The target is a Fic family protein from Coriobacteriia: MQVTATARELYEAINHKYALSLALEEMQVTLSERLVKRIAQAINKNINEIGGYRTISVLIRGAEHIPPKPNQVNQLMMQLVHEYNHADDVDPYLREARFHIRFERVYPFEDGNGRTGRILVNRGLLQAGLAPVVVPFERRAEYLAMLADGDSDGLAEMLRSLSHSEEERIAAFAEAAQE

The starting binder is a nanobody, numbered sequentially along its chain: QVQLQESGGGLVQAGGSLRLSCAASERTGSIFIMGWFRQGPGKEREFAAAIALVAGTTYYADSVKGRFTISRDNDKNTVYLQMNSLKPDDTAVYYCAASSSPNLGLFRRLLAKLYWGQGTQVTVSS

Co-folded model of the target and the binder:
């Protein structure tokens, strides 16, 4: 019988709630590198504290892609955030998918990149008027393959499908609340 | 509290164009979505167009897609509806609406939760 989560798992859950609240506090403004760093710092609190973008080379567990050298990270992140903020004409699911894949391939932090990136996707979906998503456990291998392959179109379709399903749940709750 | 002021309605010939404006009082910091609904003679109020103010993403009813364009001026708390290729069926009172919720689905469904303007009449003659 497994009766408790590990200490790491507990801090990950607490940190996720707080990092999400940080993302939601700044919903009225466009994305900034400062916000990305604050979310990542919150995600890593009491687990593997970080001070900003990584200054060491890193590997992504289970991936063949090797992230950029540390001295490239600042420029790549600056370009990514700039391009994201100027992608007004792009389908929002594709915009989020492109950002997320590039973010995860830059891998700007020593730890917490996946959790940070997923919070940022949901912030962007909410800013576009769309329902937030959670990648279900049974689709995790598919999701990770899309990151590894740079498959922005596939990820956009996954985000669209998950967001639409969540919207249906929100609508059902809203209708029930009006009884 | 958000107050919405529409302008730009009027009489126009079929095939013509009009541009509606909606200015929101002081509350753009708390408003996530603005848009337009319309109510034709003997019809229920229906969604026409919306914009998510931060992301700039636009949404249109099928009946207006390709002919109407919604845009924003965040510095002045104003959204615009450019209406081209107008048809007699576009005749309606056009209402500006705003929401403090970032969810378009709720914007389209929970009309009682929205802030509303007084409406501006658009009449398209044949």
């Amino acid at each position: 019988m497994q009766v408790t989560a590990t200490a790491r798992e507990l801090y990950e859950a607490i940190n996720h709630k707080y990092a999400l609240s940080l993302a939601l506090e700044e919903m009225q403004v466009t994305l900034s590198e400062r916000l990305v760093k604050r979310i990542a710092q919150a995600i890593n609190k009491n687990i593997n504290e970080i001070g900003g973008y990584r200054t060491i080379s890193v590997l992504i567990r289970g991936a063949e892609h090797i992230p950029p050298k540390p001295n490239q990270v600042n420029q790549l992140m600056m370009q990514l955030v700039h391009e994201y903020n100027h992608a007004d004409d792009v389908d929002p699911y594709l915009r989020e998918a492109r950002f997320h894949i590039r973010f995860e391939r830059v891998y700007p932090f020593e730890d917490g990149n996946g959790r940070t990136g997923r919070i940022l996707v949901n912030r962007g979906l909410l800013q576009a008027g769309l329902a937030p998503v959670v990648v279900p456990f049974e689709r995790r291998a598919e999701y990770l393959a899309m990151l590894a392959d740079g498959d922005s179109d596939g990820l956009a379709e996954m985000l669209r499908s998950l967001s639409h399903s969540e919207e249906e749940r929100i609508a059902a709750f809203a209708e029930a609340a009006q009884e | 509290q958000v107050q919405l002021q529409e302008s730009g309605g009027g009489l126009v010939q079929a095939g013509g164009s009009l541009r509606l404006s909606c200015a929101a009082s002081e509350r753009t910091g708390s408003i996530f979505i603005m848009g337009w609904f319309r109510q034709g003679p003997g019809k229920e109020r229906e969604f026409a167009a919306a914009i998510a103010l931060v992301a700039g993403t636009t949404y249109y009813a099928d009946s207006v897609k390709g002919r109407f364009t919604i845009s924003r001026d965040n510095d002045k708390n104003t959204v615009y509806l450019q209406m081209n290729s107008l048809k007699p069926d576009d005749t309606a009172v056009y209402y500006c609406a705003a929401s403090s919720s970032p969810n378009l689905g709720l914007f389209r469904r929970l009309l009682a939760k929205l802030y509303w303007g007084q409406g501006t009449q658009v009449t398209v003659s044949s």

All structures and binding changes here are computed predictions, not laboratory measurements.

## Positions 28 and 32

Is predicted binding enhanced by swapping the binder's threonine 28 to serine and phenylalanine 32 to valine? No, it is greatly diminished.

In CDR1, Thr28 has no lasting target contact, while Phe32 rests against the target's Met27 and Gln28. The mutant cannot be placed reliably. Losing the ring is a plausible cause, but the swaps are not tested apart.

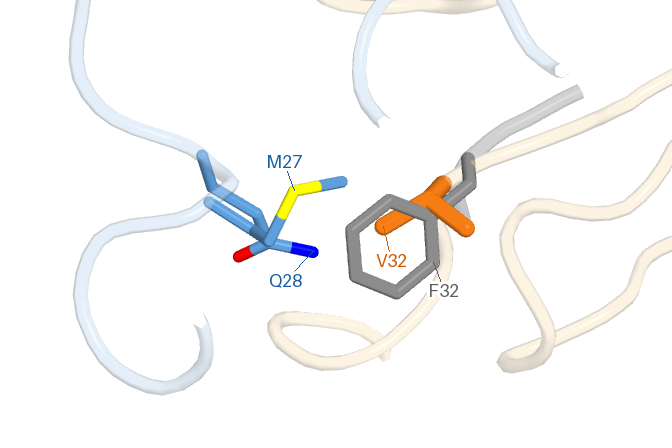
Phenylalanine 32 to valine, with the old side chain gray, the new one orange, and target residues Met27 and Gln28 blue. Throughout, dashed lines are the polar contacts of just the one model drawn; some don't hold up in repeat predictions, and the text doesn't count them.

## Positions 102 and 109

Does changing proline 102 to lysine and arginine 109 to lysine damage the interface? Yes, predicted binding suffers badly.

In CDR3, Pro102 lies against the target's Met27 and Leu126, and Arg109 forms a salt bridge with target Glu167 while touching Ala171. Lysine preserves the charge at 109 but brings one into a nonpolar contact at 102. With no dependable pose for the mutant, neither swap can be singled out.

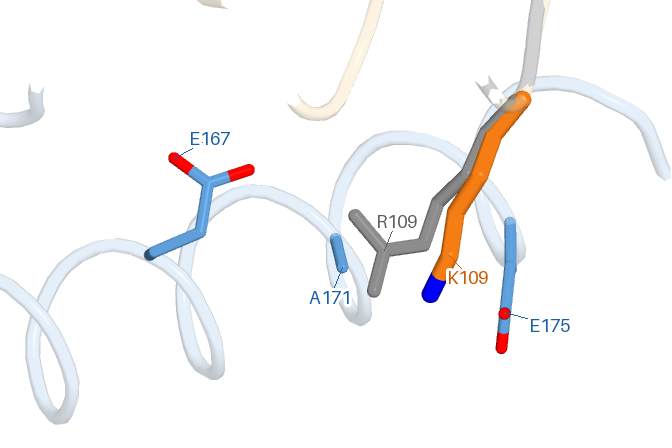
Arginine 109 to lysine, overlaid on the earlier pose beside target Glu167, Ala171 and Glu175.

## Position 54

Is the valine 54 to proline mutant a stronger or weaker binder than the running best? It is predicted to be much weaker.

This CDR2 residue meets the target's Gln28 and Gln127 either way. Binder Ala55 gains a backbone hydrogen bond to Gln127, and binder Thr57 leaves target Pro92. Those changes hardly explain the drop; proline's rigid backbone may strain the loop.

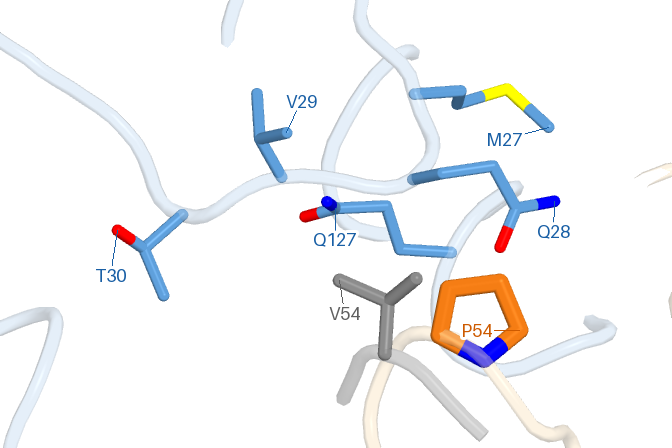
Valine 54 to proline, near target Met27, Gln28 and Gln127.

## Position 105

Does glycine 105 to arginine enhance binding? No, the model has it sharply diminished.

Glycine only grazes the target's Glu167, whereas arginine lies along Glu167 and Ala171 and forms a salt bridge with Glu168. But the binder's Thr57, Tyr59 and Arg109 lose their packing against target Ala128, Leu130 and Ala171, respectively. The long side chain seems to make its contacts at the expense of the wider fit.

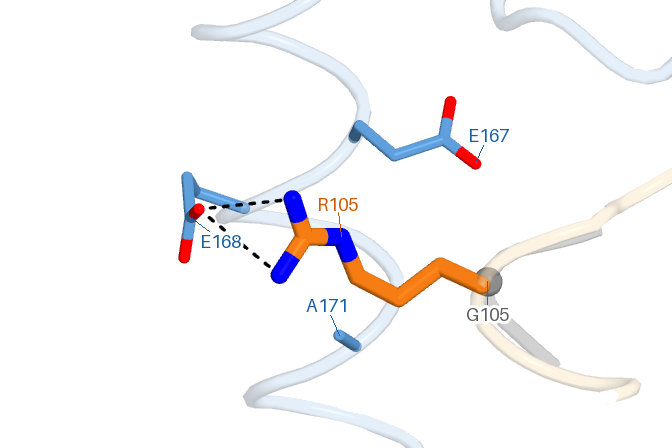
Glycine 105 to arginine, beside target Glu167, Glu168 and Ala171.

## Positions 54 and 103

Can you tell whether valine 54 to isoleucine, with asparagine 103 to leucine, damages the interface? It does not: predicted binding benefits, and this mutant becomes the running best.

Ile54 keeps the target's Gln28 and Gln127 and also reaches Met27. Leu103 trades a hydrogen bond to target Glu167 for nonpolar contact with Ala131 and Ile170. Better hydrophobic packing may explain the gain, though the credit cannot be divided.

Elsewhere, binder Ala55 and Gly105 gain backbone hydrogen bonds to target Gln127 and Glu167, and Arg109 pairs with target Glu168. Binder Gly29, Pro102 and Leu110 give up their links to target Gln28, Leu126 and Gln178, respectively.

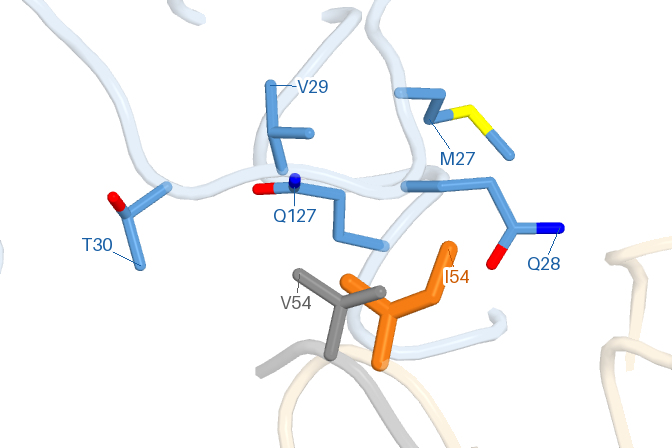
Valine 54 to isoleucine, near target Met27, Gln28 and Gln127.

## Positions 102 and 103

Do proline 102 to alanine and leucine 103 to glutamine make a stronger or weaker binder? A far weaker one, by prediction.

Alanine only brushes the target's Met27, where proline sits firmly. Glutamine leaves target Ala131 and Ile170 for Leu126. Both swaps give up nonpolar packing, so either could be responsible.

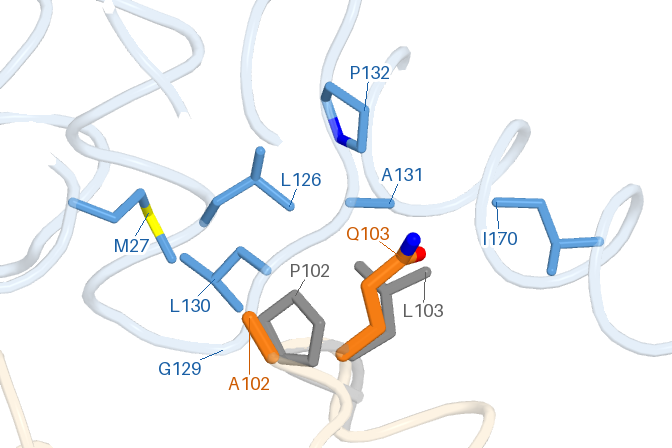
Leucine 103 to glutamine and proline 102 to alanine, near target Met27, Leu126, Ala131 and Ile170.

## Positions 59 and 105

Is binding enhanced by tyrosine 59 to asparagine with glycine 105 to phenylalanine? No, computed binding is diminished.

Tyr59 hydrogen-bonds to the backbone of target Ala128 and leans on Leu130; the shorter asparagine holds neither. Phe105 replaces a backbone hydrogen bond to target Glu167 with packing across Glu167, Ile170 and Ala171. Binder Thr57 picks up a bond to Ala128, but Arg109 loses its salt bridge. The missing tyrosine, the added bulk or both may be costly.

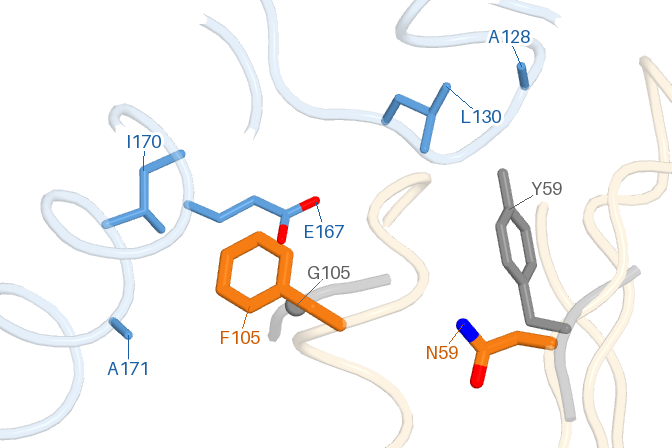
Glycine 105 to phenylalanine and tyrosine 59 to asparagine, with target Ala128, Leu130, Glu167, Ile170 and Ala171.

## Position 109

Would arginine 109 to methionine harm the interface? Yes, binding is expected to suffer.

Methionine keeps the target's Ala171 and adds Ala174 and Glu175, but cannot form arginine's salt bridge with Glu168. Beside this acidic helix, extra packing apparently does not make up for the positive charge.

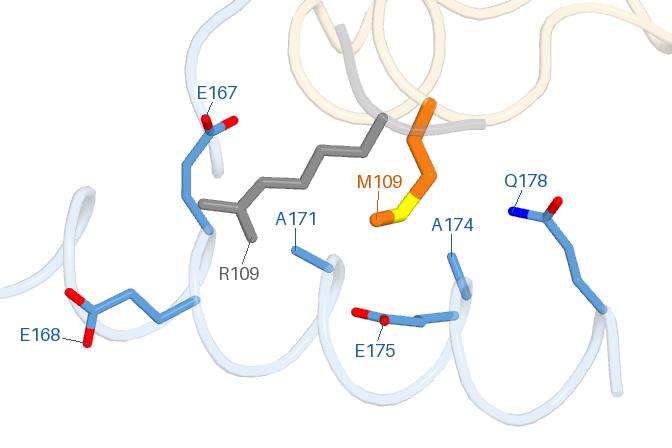
Arginine 109 to methionine, beside target Glu168, Ala171, Ala174 and Glu175.

## Position 104

Is the leucine 104 to glutamate mutant stronger or weaker than the running best? Much weaker, in the model.

Leu104 bonds to the target's Gly129, backbone to backbone. Glutamate could in principle do the same, yet the mutant finds no trustworthy pose. That contact leaves the result unexplained; perhaps a negative charge is unwelcome near the target's glutamates.

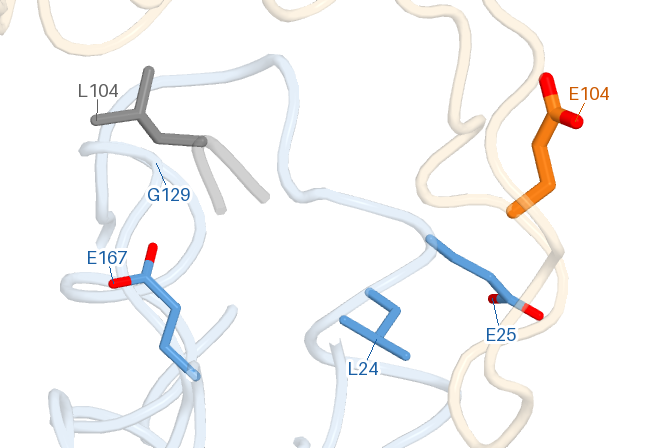
Leucine 104 to glutamate, overlaid on the earlier pose near target Leu24, Glu25, Gly129 and Glu167.

## Positions 106 and 109

Do leucine 106 to tyrosine and arginine 109 to tyrosine enhance binding? No, they are predicted to diminish it.

Tyr106 keeps the target's Ile170 but loses Ala171. Tyr109 rests on target Ala171 and Ala174 without the salt bridge to Glu168. Binder Leu103 also slips from target Ile170 to Leu126. Lost charge fits the methionine result, although crowding by the rings could contribute.

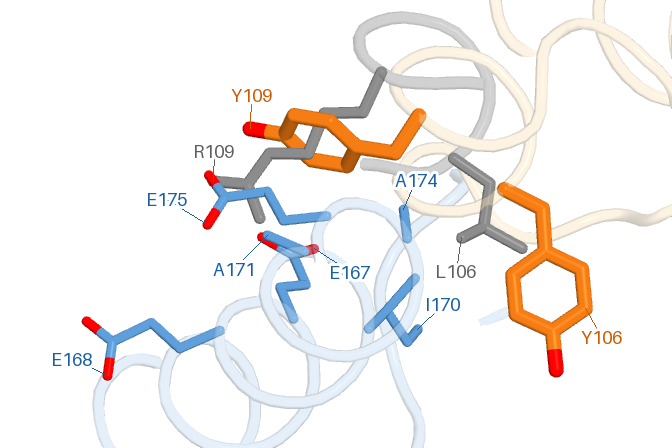
Arginine 109 to tyrosine and leucine 106 to tyrosine, near target Glu168, Ile170, Ala171 and Ala174.

## Positions 57 and 106

Would you say that threonine 57 to aspartate, with leucine 106 to phenylalanine, damages the interface? No, predicted binding holds about level, and the running best stays.

Asp57 retains the target's Pro92 and Ala128 and adds a salt bridge with Arg95. Phe106 stays on target Ile170, exchanging Ala171 for Ala174. A new salt bridge, then, need not bring a net gain, though the swaps could be offsetting each other.

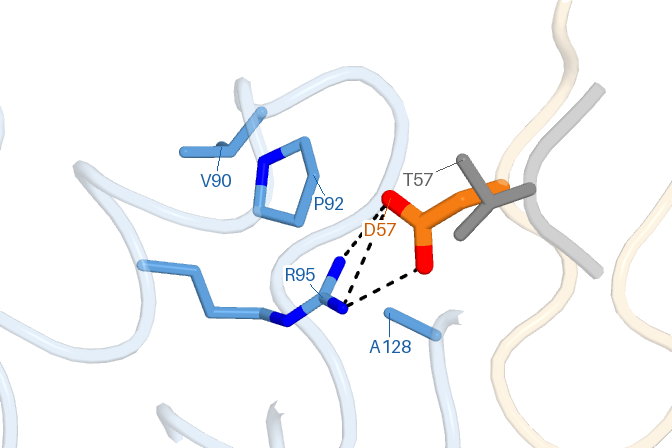
Threonine 57 to aspartate, with target Val90, Pro92, Arg95 and Ala128.

## Positions 55 and 110

Is the binder stronger or weaker with alanine 55 to asparagine and leucine 110 to arginine? Weaker, as modelled.

Asn55 still touches the target's Gln127 and Ala128 but loses the backbone bond to Gln127. Leu110 sits against target Ala174 and Glu175, whereas arginine merely skims Ala174 and Gln178. Binder Pro102 also leaves target Met27. Either swap could lie behind this loosening.

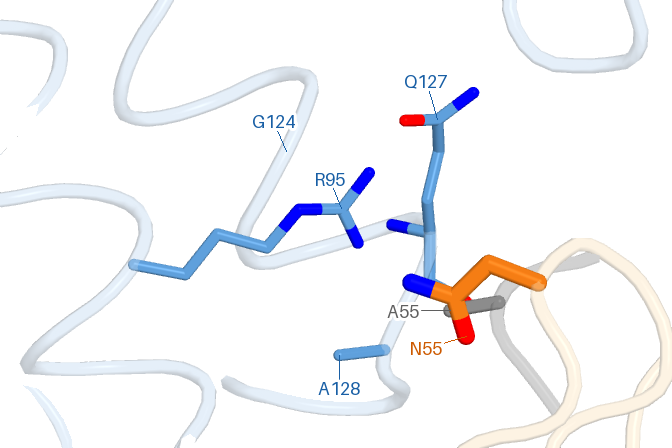
Alanine 55 to asparagine, near target Arg95, Gly124, Gln127 and Ala128.

## Position 57

Is binding enhanced by threonine 57 to serine? No, the prediction is essentially unaltered, and threonine stays.

Lacking the methyl group, serine keeps the target's Ala128 but loses Pro92, while binder Gly29 regains its backbone bond to target Gln28. The Pro92 contact appears dispensable here.

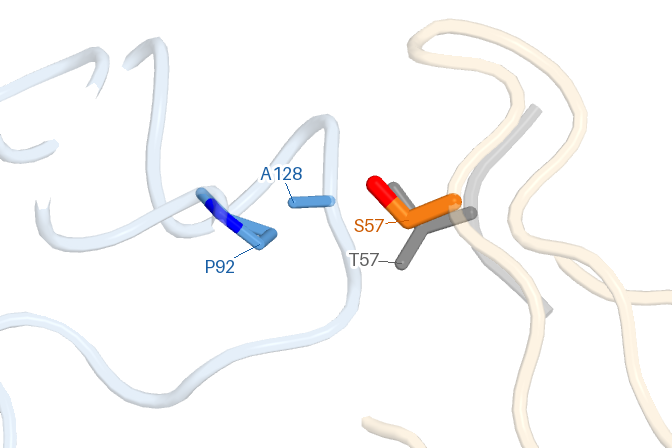
Threonine 57 to serine, beside target Pro92 and Ala128.

## Position 105 again

Does glycine 105 to valine damage the interface? No, it is expected to benefit binding, and the swap joins the running best.

Valine lies against the target's Glu167, replacing glycine's backbone hydrogen bond to that residue. Unlike arginine, tried in the starting design, it dislodges no contacts elsewhere. A compact side chain may fill the gap and steady the loop without crowding its neighbours.

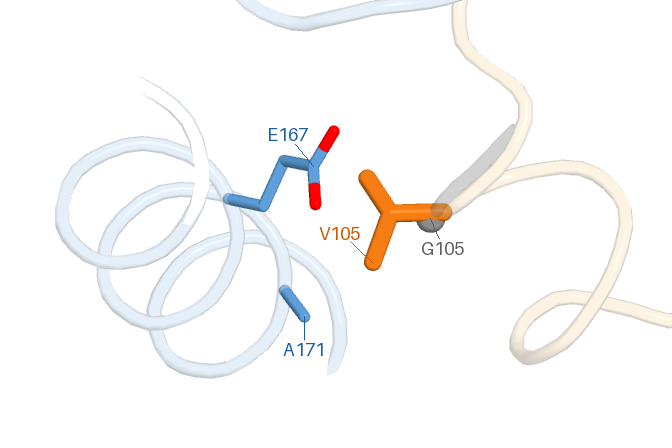
Glycine 105 to valine, beside target Glu167 and Ala171.

## Positions 32 and 103

Do phenylalanine 32 to isoleucine and leucine 103 to glutamate give a stronger or weaker binder? The prediction is far weaker.

Ile32 hardly reaches the target's Met27, Glu103 loses leucine's close fit against target Ala131 and Ile170, and the binder shifts position. A charge probably suits that nonpolar patch poorly, but its effect is not separated from losing the ring.

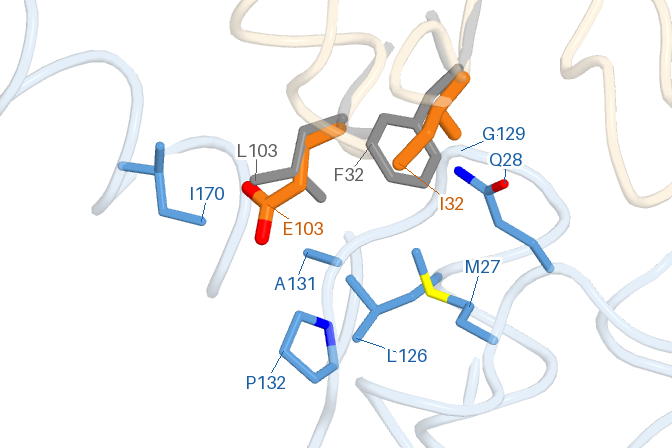
Leucine 103 to glutamate and phenylalanine 32 to isoleucine, near target Met27, Gln28, Ala131 and Ile170.

## Position 32

Does phenylalanine 32 to methionine enhance binding? No, computed binding is about the same, and phenylalanine stays.

Methionine makes only glancing contact with the target's Met27 and Gln28, so the ring's packing on Met27 seems inessential in this design. That points suspicion toward Glu103 in the previous mutant, although branched isoleucine may behave differently from flexible methionine.

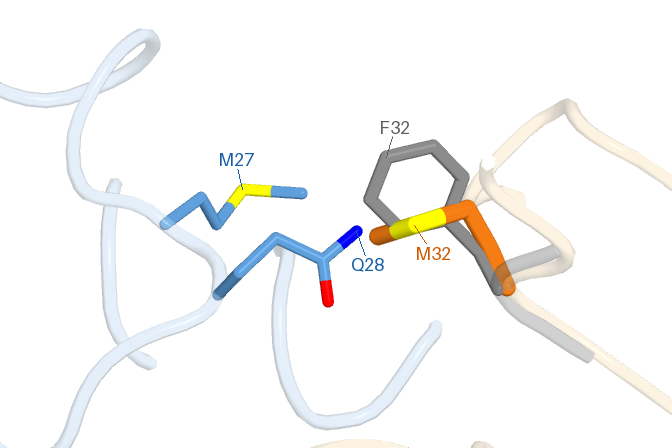
Phenylalanine 32 to methionine, beside target Met27 and Gln28.

## Positions 52 and 106

Is the interface harmed by alanine 52 to methionine with leucine 106 to histidine? Yes, modelled binding suffers.

Met52 extends alanine's contact with target Ala128 to Gly129, while the more polar His106 nearly loses target Ile170. Despite some new packing elsewhere, binder Ile54 leaves target Met27 and Gln127, and binder Ala55 loses its backbone bond. Crowding in CDR2 and poorer packing at 106 are both plausible causes.

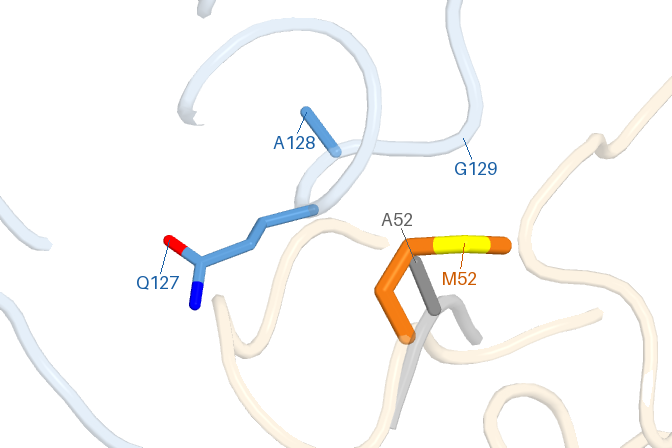
Alanine 52 to methionine, near target Gln127, Ala128 and Gly129.

## Positions 32 and 55

Is binding enhanced by phenylalanine 32 to tryptophan with alanine 55 to threonine? No, it is predicted to fall.

Trp32 touches the target's Gln28 as well as Met27, but Thr55 loses the backbone bond to target Gln127. Binder Ile54, Leu103 and Leu110 come away from target Met27, Ala131 and Ala174, respectively. Either larger side chain may disturb how the loops sit.

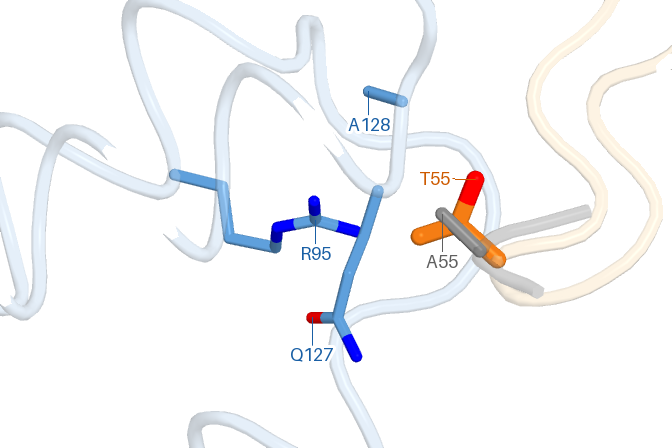
Alanine 55 to threonine, near target Arg95, Gln127 and Ala128.

## What the target wants

The best design overall carries valine 54 to isoleucine, asparagine 103 to leucine and glycine 105 to valine. It has a confidently modelled interface and is predicted to bind far better than the start.

Its sequence is: QVQLQESGGGLVQAGGSLRLSCAASERTGSIFIMGWFRQGPGKEREFAAAIALIAGTTYYADSVKGRFTISRDNDKNTVYLQMNSLKPDDTAVYYCAASSSPLLVLFRRLLAKLYWGQGTQVTVSS

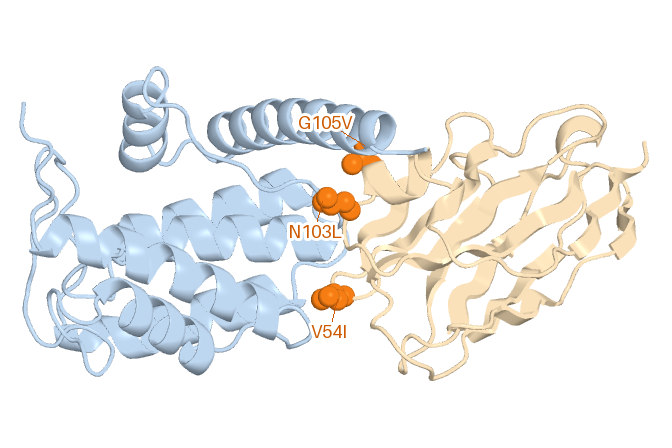
The final complex, with the target pale blue, the binder pale orange and the changed side chains as orange spheres.

So what should a binder offer this target? The predictions favor moderately sized nonpolar side chains: Ile54 against the target's Met27, Gln28 and Gln127, Leu103 against its Ala131 and Ile170, and Val105 against its Glu167. They also favor keeping the hydrogen bonds from binder Ala55, Tyr59 and Leu104 to the target's backbone at Gln127 through Gly129. Arginine is preferred at 109, beside the acidic helix, even though its salt bridge is absent from the final model.

On the less certain evidence of paired swaps, the binder does best with small residues at 52 and 55, proline at 102, and nonpolar side chains at 106 and 110. Positions 32 and 57 allow some variation.

The predictions disfavor proline at 54, glutamate at 104, arginine at 105 and probably polar residues at 103, along with added bulk that wins a local contact while loosening the rest of the interface.